Mutating a minibinder against a CheX-like protein

The target is a bacterial chemotaxis phosphatase CheX-like domain-containing protein.

Target sequence: MKAEVINPFLESARHVIEQVIQVSPSTGNLGVKEIGYLENHIWIQIGMTGQMNGDIVFGIQEQVALQMVSVMMGGYVITEMDEMGQSAISELGNMISGNASTILSNQGVSVDITPPKVMKSDSTSSLIQKKALCIPLRMEGIGELDIQVMIS

Starting binder sequence: RELSRAEHRRLAKRFGDFYRSEFFDRRNSPAVRRSAFRLAKLLAILNLEQEGKPEAEVRRVKRMRPGDARELFELMDELAAE

The predicted pose of the binder on its target:
């Protein structure tokens, strides 16, 4: 069950990151973490409903997110997660989750994803005290993106 | 670190090509295709602003909808060739 859910998101994230961020991310160790307060983080929350219900959360240190947006936008220096930056990272999360949903559908699991919600560290209170299955993806020269899966 | 103009152009071309591929791939969901279009728009707008193009041209791209996708990607190809 858990591997069946997280592998589509991992496969999708690796593909999208390879294409959009121009790196082949390495996969860290699968683990269980509490979703918690990490200062200077951006969180992208995407809901999943249907045959499975839950949340997919991408956790990214803000400095890493700025670098990712910079790459996605042609290498221009981005110094602040403004509306444009948040839109870009939100659409990246949507592409990852949409592709993952397609992979799940091909395996006979029908789910719908919700629009992504971008949150800064102090707005994640609704996710605190939840545990998630986590896979870190390391992007050489940029940093780490953490994929967190919570299935109810 | 600051990228050269050639590096910016190469990245813009690669991303434009990727977003175009994702948008026109009928195997992708409508949501994924819509996101690809929106990312292409953001990239095009940023490139226009960085190249100092007229504000009217920037506003025209901002108003583009998915039905304008071929026009958008043609513009992006032209920008990458400059």
């Amino acid at each position: 069950m858990k591997a069946e859910v997280i592998n589509p998101f991992l496969e999708s994230a690796r593909h999208v990151i390879e294409q959009v961020i121009q790196v082949s991310p390495s996969t860290g160790n699968l683990g269980v973490k509490e979703i918690g307060y990490l200062e200077n983080h951006i969180w992208i929350q995407i809901g999943m409903t249907g045959q499975m219900n839950g949340d997919i959360v991408f956790g990214i240190q803000e400095q890493v997110a700025l670098q990712m947006v910079s790459v996605m936008m042609g290498g221009y220096v981005i110094t602040e997660m403004d509306e444009m930056g948040q839109s870009a990272i939100s659409e990246l999360g949507n592409m990852i989750s949409g592709n993952a949903s397609t992979i799940l559908s091909n395996q006979g699991v029908s789910v719908d994803i919700t629009p992504p919600k971008v949150m800064k560290s102090d707005s994640t209170s609704s996710l605190i005290q939840k545990k998630a299955l986590c896979i870190p993806l390391r992007m050489e020269g940029i940093g780490e993106l953490d994929i967190q899966v919570m299935i109810s | 670190r600051e990228l050269s103009r050639a590096e910016h152009r190469r990245l813009a071309k690669r991303f434009g090509d990727f977003y175009r591929s994702e948008f026109f791939d009928r195997r992708n969901s409508p949501a994924v295709r819509r996101s690809a279009f929106r990312l292409a728009k953001l990239l095009a707008i940023l490139n226009l602003e960085q190249e100092g193009k007229p504000e009217a041209e920037v506003r025209r791209v901002k108003r583009m909808r998915p039905g304008d996708a071929r026009e958008l990607f043609e513009l992006m190809d032209e920008l990458a060739a400059e």

The structures and the binding outcomes judged from their interfaces are all computed, not measured.

The first candidate puts threonine in place of binder Phe18, which touches target Gln19, Val20 and Met95, and asparagine in place of Leu39, which touches target Met72, Ala88 and Glu91. If both are introduced, the predicted verdict for binding is severe impairment. No reliable bound arrangement emerges. Both mutations remove nonpolar surface, a likely cause, though their effects cannot be separated. The starting binder remains the current lead.

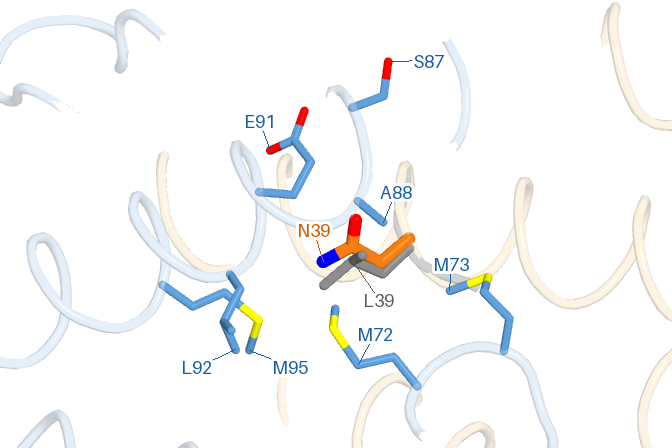
Asparagine (orange) in place of Leu39 (gray), overlaid on the earlier pose, with target residues including Met72, Ala88 and Glu91 in blue. Only one of the repeated predictions is pictured each time, with dashes for its possible hydrogen bonds; the text goes by what most predictions agree on, which may be fewer bonds.

The next candidate has serine in place of Val32, which rests against target Met95 and Gly98. This binder is predicted to engage the target about as tightly as the current lead, which is retained. Serine only grazes Met95, and binder His8 loses its hydrogen bond to target Gly74. The contacts do not explain why these losses are tolerated.

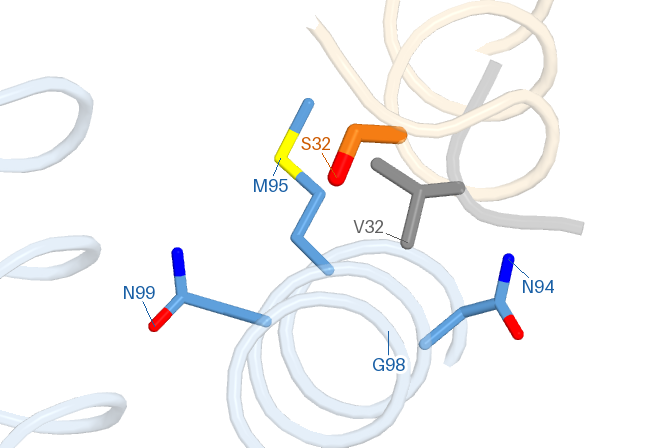
Serine in place of Val32, beside target Met95 and Gly98.

On the binder's second helix, Leu46 meets target Met73 and Tyr76. Benchmarked against the current lead, the candidate with phenylalanine in place of Leu46 ranks far higher for predicted binding. The ring keeps both partners and reaches target Ile78 and Met84, while binder Asn47 gains a hydrogen bond to the Met73 backbone. The larger side chain probably fills this hydrophobic patch more completely. This candidate becomes the current lead.

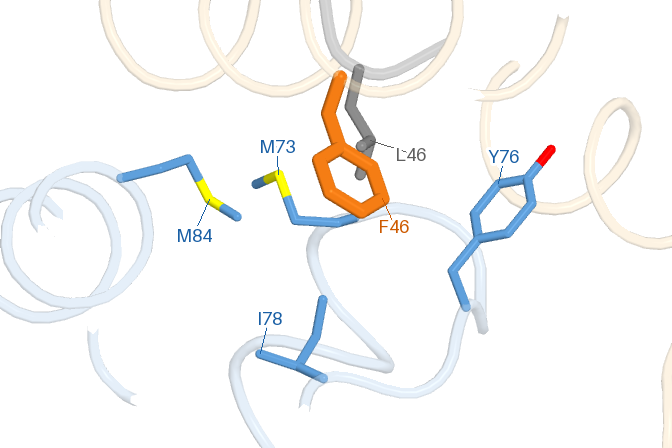
Phenylalanine in place of Leu46, with target Met73, Tyr76, Ile78 and Met84.

Binder Ser35 hydrogen-bonds to target Glu91 and Asn94. Once histidine is introduced in place of Ser35, the modelled interaction weakens sharply. Histidine still bonds to Glu91 but merely touches Asn94, which also loses its bond to the backbone of binder Ala31. The ring may be too bulky for this close polar approach, and serine stays.

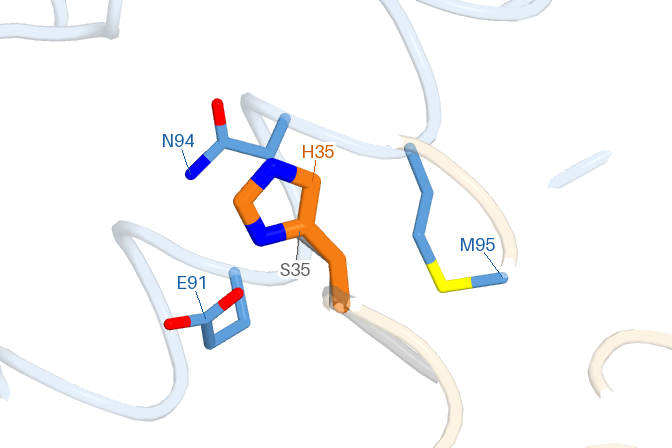
Histidine in place of Ser35, with target Glu91, Asn94 and Met95.

In the current lead, Leu39 lies against target Ala88, Glu91 and Met95. With histidine in place of Leu39, the predicted interface is much less stable. The binder finds no dependable placement, perhaps because a rigid, polar ring fits poorly where leucine's aliphatic branch sits. Leucine is kept.

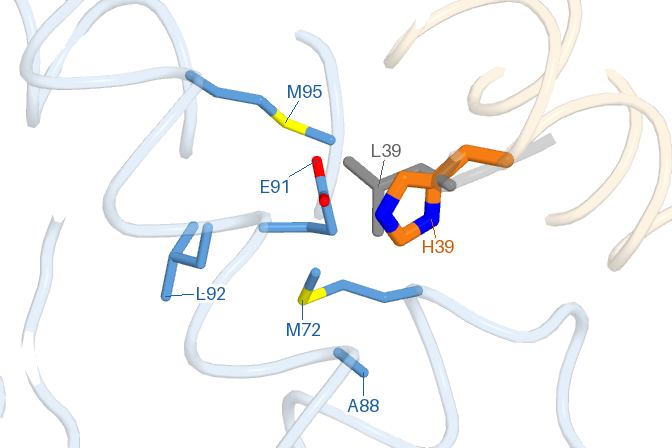
Histidine in place of Leu39, near target Ala88, Glu91 and Met95.

On the binder's first helix, His8 hydrogen-bonds to the backbone of target Gly74 and touches Gly75 and Tyr76 in the same loop. For leucine in place of His8, the computed outcome against the current lead is strongly negative for binding. Leucine preserves the packing, but its side chain cannot hydrogen-bond, and binder Asn47 also loses its bond to target Met73. Nonpolar contact apparently cannot replace these polar links, and the mutation is dropped.

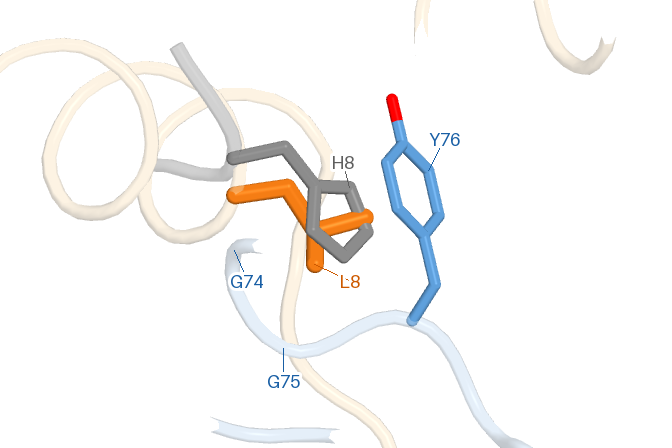
Leucine in place of His8, with target Gly74, Gly75 and Tyr76.

Another candidate combines tryptophan in place of His8, at that same loop, with methionine in place of Glu22, which touches target Met95. If this pair is introduced, the expected verdict is a large impairment of binding. Tryptophan touches only target Tyr76, without the Gly74 bond, while methionine reaches target Val20 as well as Met95. New hydrogen bonds from binder Tyr19 and Ser29 evidently do not compensate. The lost loop bond may matter, but neither mutation is isolated, and neither is kept.

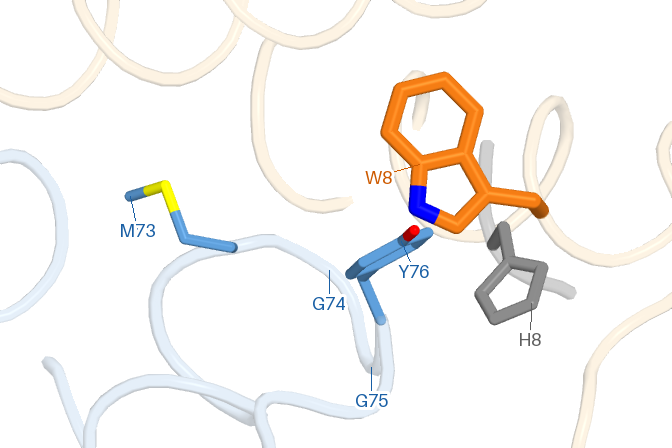
Tryptophan in place of His8, beside target Met73 through Tyr76.

Next come asparagine in place of Leu11, which touches target Gly74, and phenylalanine in place of Leu42, which touches target Met73, Ser87 and Ala88. The binder bearing both is predicted to hold the target about as tightly as the current lead. Asparagine adds a hydrogen bond to the Gly74 backbone, and phenylalanine adds contact with target Met84. The effects could be small or could cancel. The current lead stands.

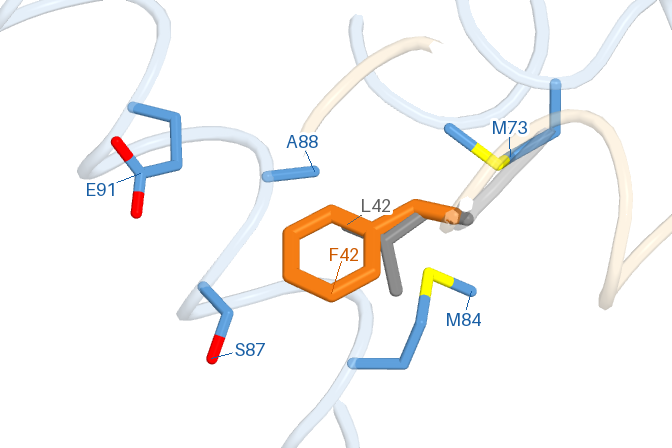
Phenylalanine in place of Leu42, near target Met73, Met84, Ser87 and Ala88.

Valine in place of His8 again changes the residue that meets target Gly74, Gly75 and Tyr76. Compared with the current lead, this candidate ranks lower for predicted binding. Valine reaches only Tyr76, and binder Leu42 parts from target Met73. Every replacement at position 8 forfeits the Gly74 bond, which suggests that it matters, although the contacts do not clearly explain why valine costs less than leucine. Histidine stays.

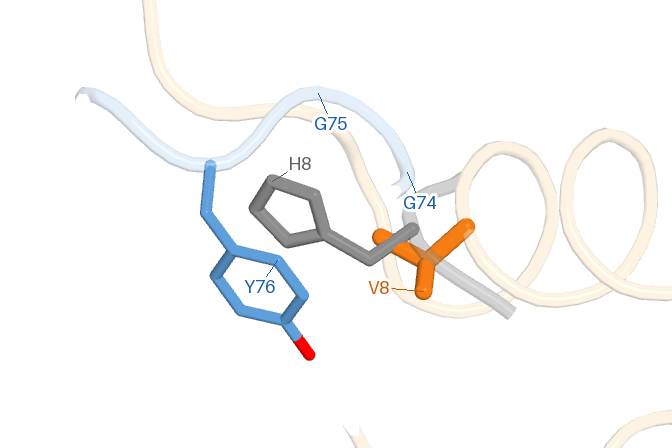
Valine in place of His8, with target Gly74, Gly75 and Tyr76.

Binder Gln50 leans on target Tyr76. Once phenylalanine stands in place of Gln50, the computed interaction weakens greatly. The ring still meets Tyr76, but the binder shifts, losing the bond from its Asn47 to target Met73 and the contact of its Glu22 with target Met95. Accommodating the ring may pull the rest of the interface out of register. Glutamine is retained.

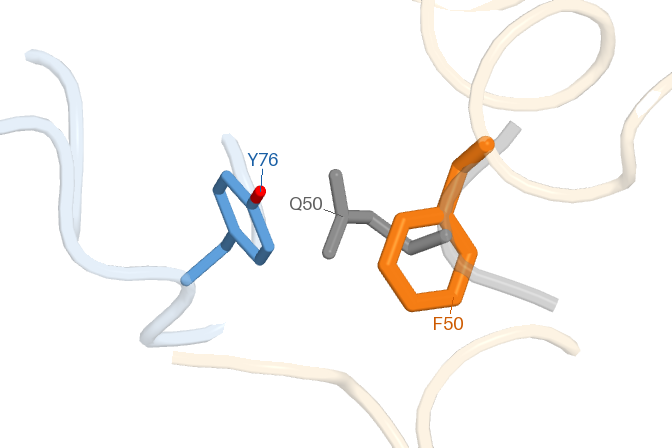
Phenylalanine in place of Gln50, beside target Tyr76.

Binder Phe15 sits among target Val20, Gln22, Val71 and Met72. With tyrosine in place of Phe15, the modelled interface is plausibly as stable as before. Tyrosine keeps these partners except Gln22. Its hydroxyl makes no hydrogen bond to the target and so seems to add little. The current lead is unchanged.

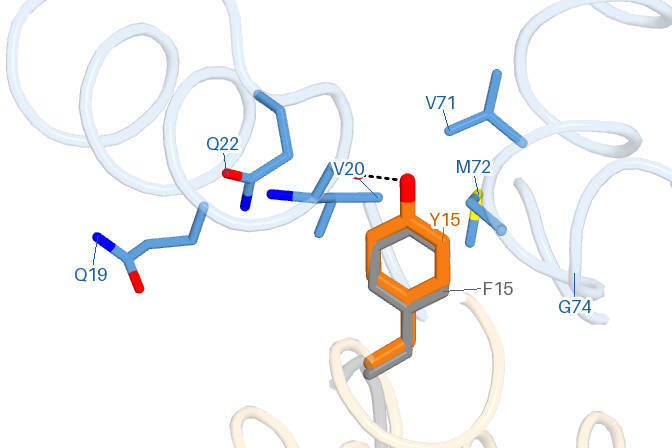
Tyrosine in place of Phe15, near target Val20, Gln22, Val71 and Met72.

The next candidate pairs leucine in place of His8, the partner of target Gly74, with histidine in place of Phe46, which covers target Met73, Tyr76, Ile78 and Met84. Computed against the current lead, the outcome is strongly negative for binding. Leucine touches only target Gly75, histidine misses Ile78, and the bonds to the Gly74 and Met73 backbones disappear. Because this leucine is already very costly alone, the histidine's share is unknown. Both are discarded.

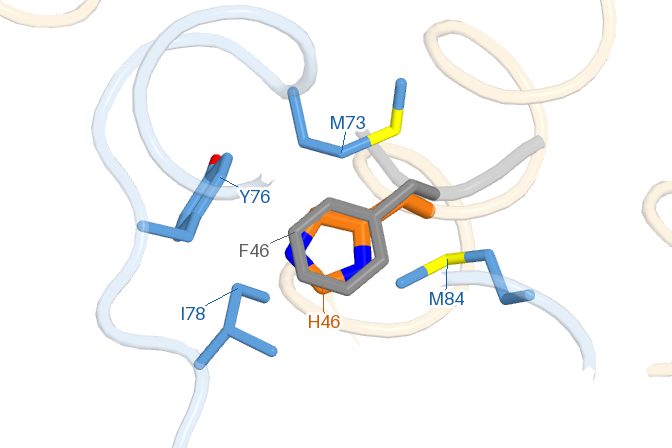
Histidine in place of Phe46, with target Met73, Tyr76, Ile78 and Met84.

Glutamine in place of Leu39 alters the side chain facing target Ala88, Glu91 and Met95. If it is introduced, the predicted verdict is heavy impairment of binding. No trustworthy complex results. Glutamine is flexible, so its failure suggests that polarity itself is unwelcome here. Leucine remains.

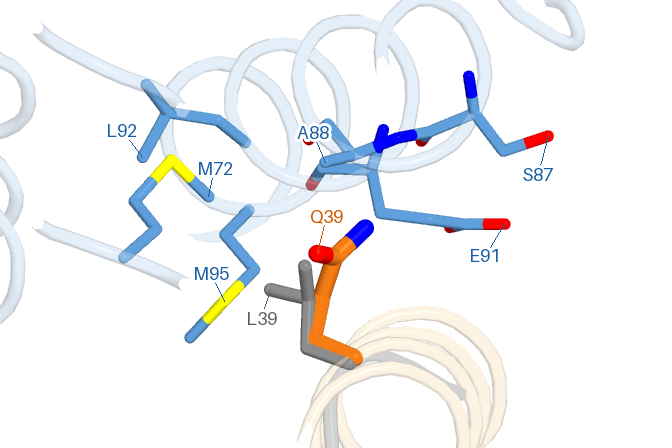
Glutamine in place of Leu39, overlaid on the earlier pose near target Ala88, Glu91 and Met95.

Tyrosine in place of Leu39, at that same site, now accompanies isoleucine in place of Leu43, which touches target Met73. This binder is expected to engage the target far less tightly than the current lead. Its placement is too uncertain to assign contacts. Tyrosine may be too large and polar, in keeping with the other mutations at position 39, but isoleucine could contribute. Neither is carried forward.

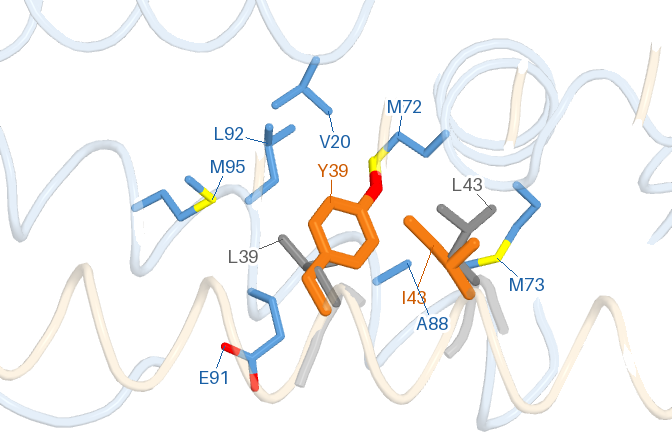
Tyrosine in place of Leu39 and isoleucine in place of Leu43, near target Met72, Met73, Ala88 and Met95.

Binder Leu11 rests on target Gly74. Set against the current lead, the candidate with glutamine in place of Leu11 ranks about equally for predicted binding. Glutamine touches Gly74 without bonding to it, and binder Leu39 trades target Met95 for Met72. Position 11 appears to tolerate a polar residue, but the current lead holds.

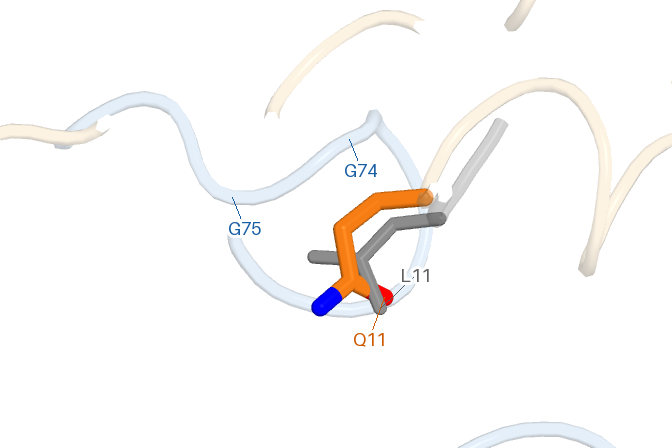
Glutamine in place of Leu11, with target Gly74 and Gly75.

Another candidate has asparagine in place of Leu11, beside target Gly74, and leucine in place of Ala44, which has no consistent target contact. Once both are introduced, the predicted interaction strengthens. Asparagine hydrogen-bonds to the Gly74 backbone, while the new leucine also lacks a steady partner. Binder Phe15 loses target Val20 and Met72, and binder Leu39 picks up Met72. The new bond is an appealing explanation, since glycine leaves its backbone accessible, yet the same asparagine brings no net gain alongside phenylalanine at position 42. Leucine might act indirectly, so credit belongs to the pair, and both enter the current lead.

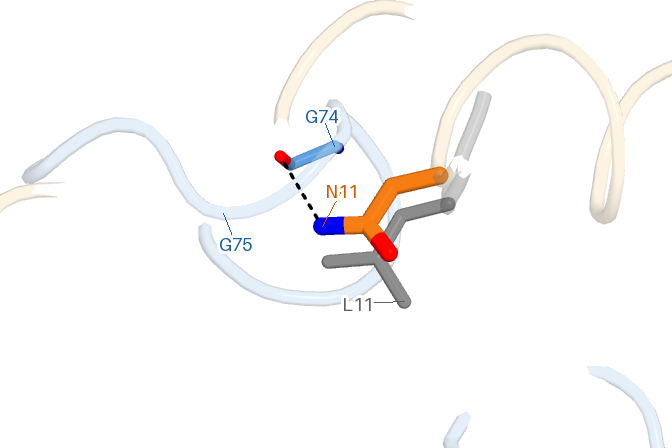
Asparagine in place of Leu11, with target Gly74 and Gly75.

Binder Phe15 now touches target Gln22 and Val71. With leucine in place of Phe15, the interface is predicted to be more stable. Leucine instead meets target Val20 and Met72, while binder Val32 exchanges target Met95 for Asn99 and binder Leu39 releases Met72. The smaller side chain may settle more easily between these nonpolar neighbours. This candidate becomes the current lead.

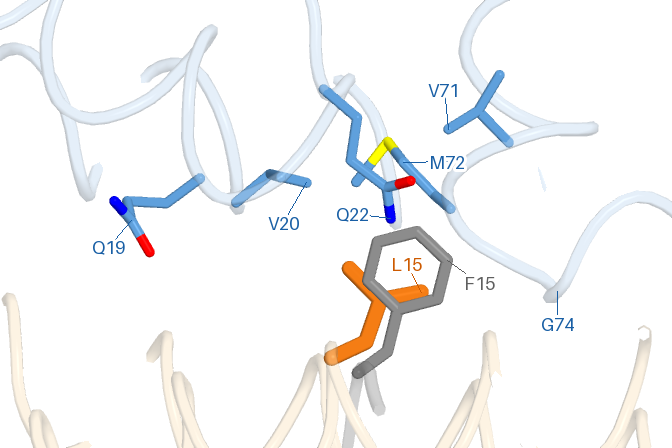
Leucine in place of Phe15, near target Val20, Gln22, Val71 and Met72.

The best design overall carries Asn11, Leu15, Leu44 and Phe46. It ranks far above the starting binder for predicted binding, with a confidently modelled interface.

Final binder sequence: RELSRAEHRRNAKRLGDFYRSEFFDRRNSPAVRRSAFRLAKLLLIFNLEQEGKPEAEVRRVKRMRPGDARELFELMDELAAE

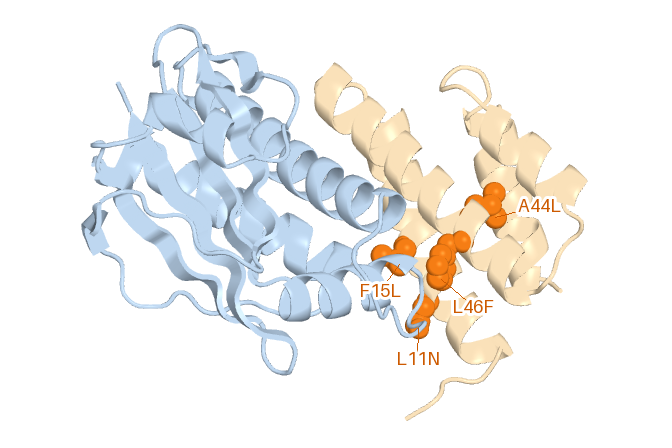
The final complex, with the target pale blue, the binder pale orange and the side chains that differ from the start as orange spheres.

Against this target, the predictions favor well-fitted hydrophobic side chains combined with hydrogen bonds to the target's backbone. On the binder's second helix, they favor phenylalanine at 46 to span target Met73, Tyr76, Ile78 and Met84, leucine at 39 against target Ala88 and Glu91, and a small serine at 35 to bond with target Glu91 and Asn94. In the best design, binder Arg38 also forms a salt bridge with target Glu91, and binder Asn47 bonds to the backbone of target Met73, though neither position is varied. On the first helix, the predictions favor histidine at 8 to bond with target Gly74, leucine at 15, and asparagine at 11 when paired with leucine at 44.

The changes to avoid, by the same predictions, are polar residues at binder position 39, nonpolar replacements at 8, and rings such as histidine at 35 or phenylalanine at 50. Binder positions 11 and 32 appear more forgiving. Extra bulk seems to pay where it reaches new nonpolar surface while leaving the surrounding hydrogen bonds intact.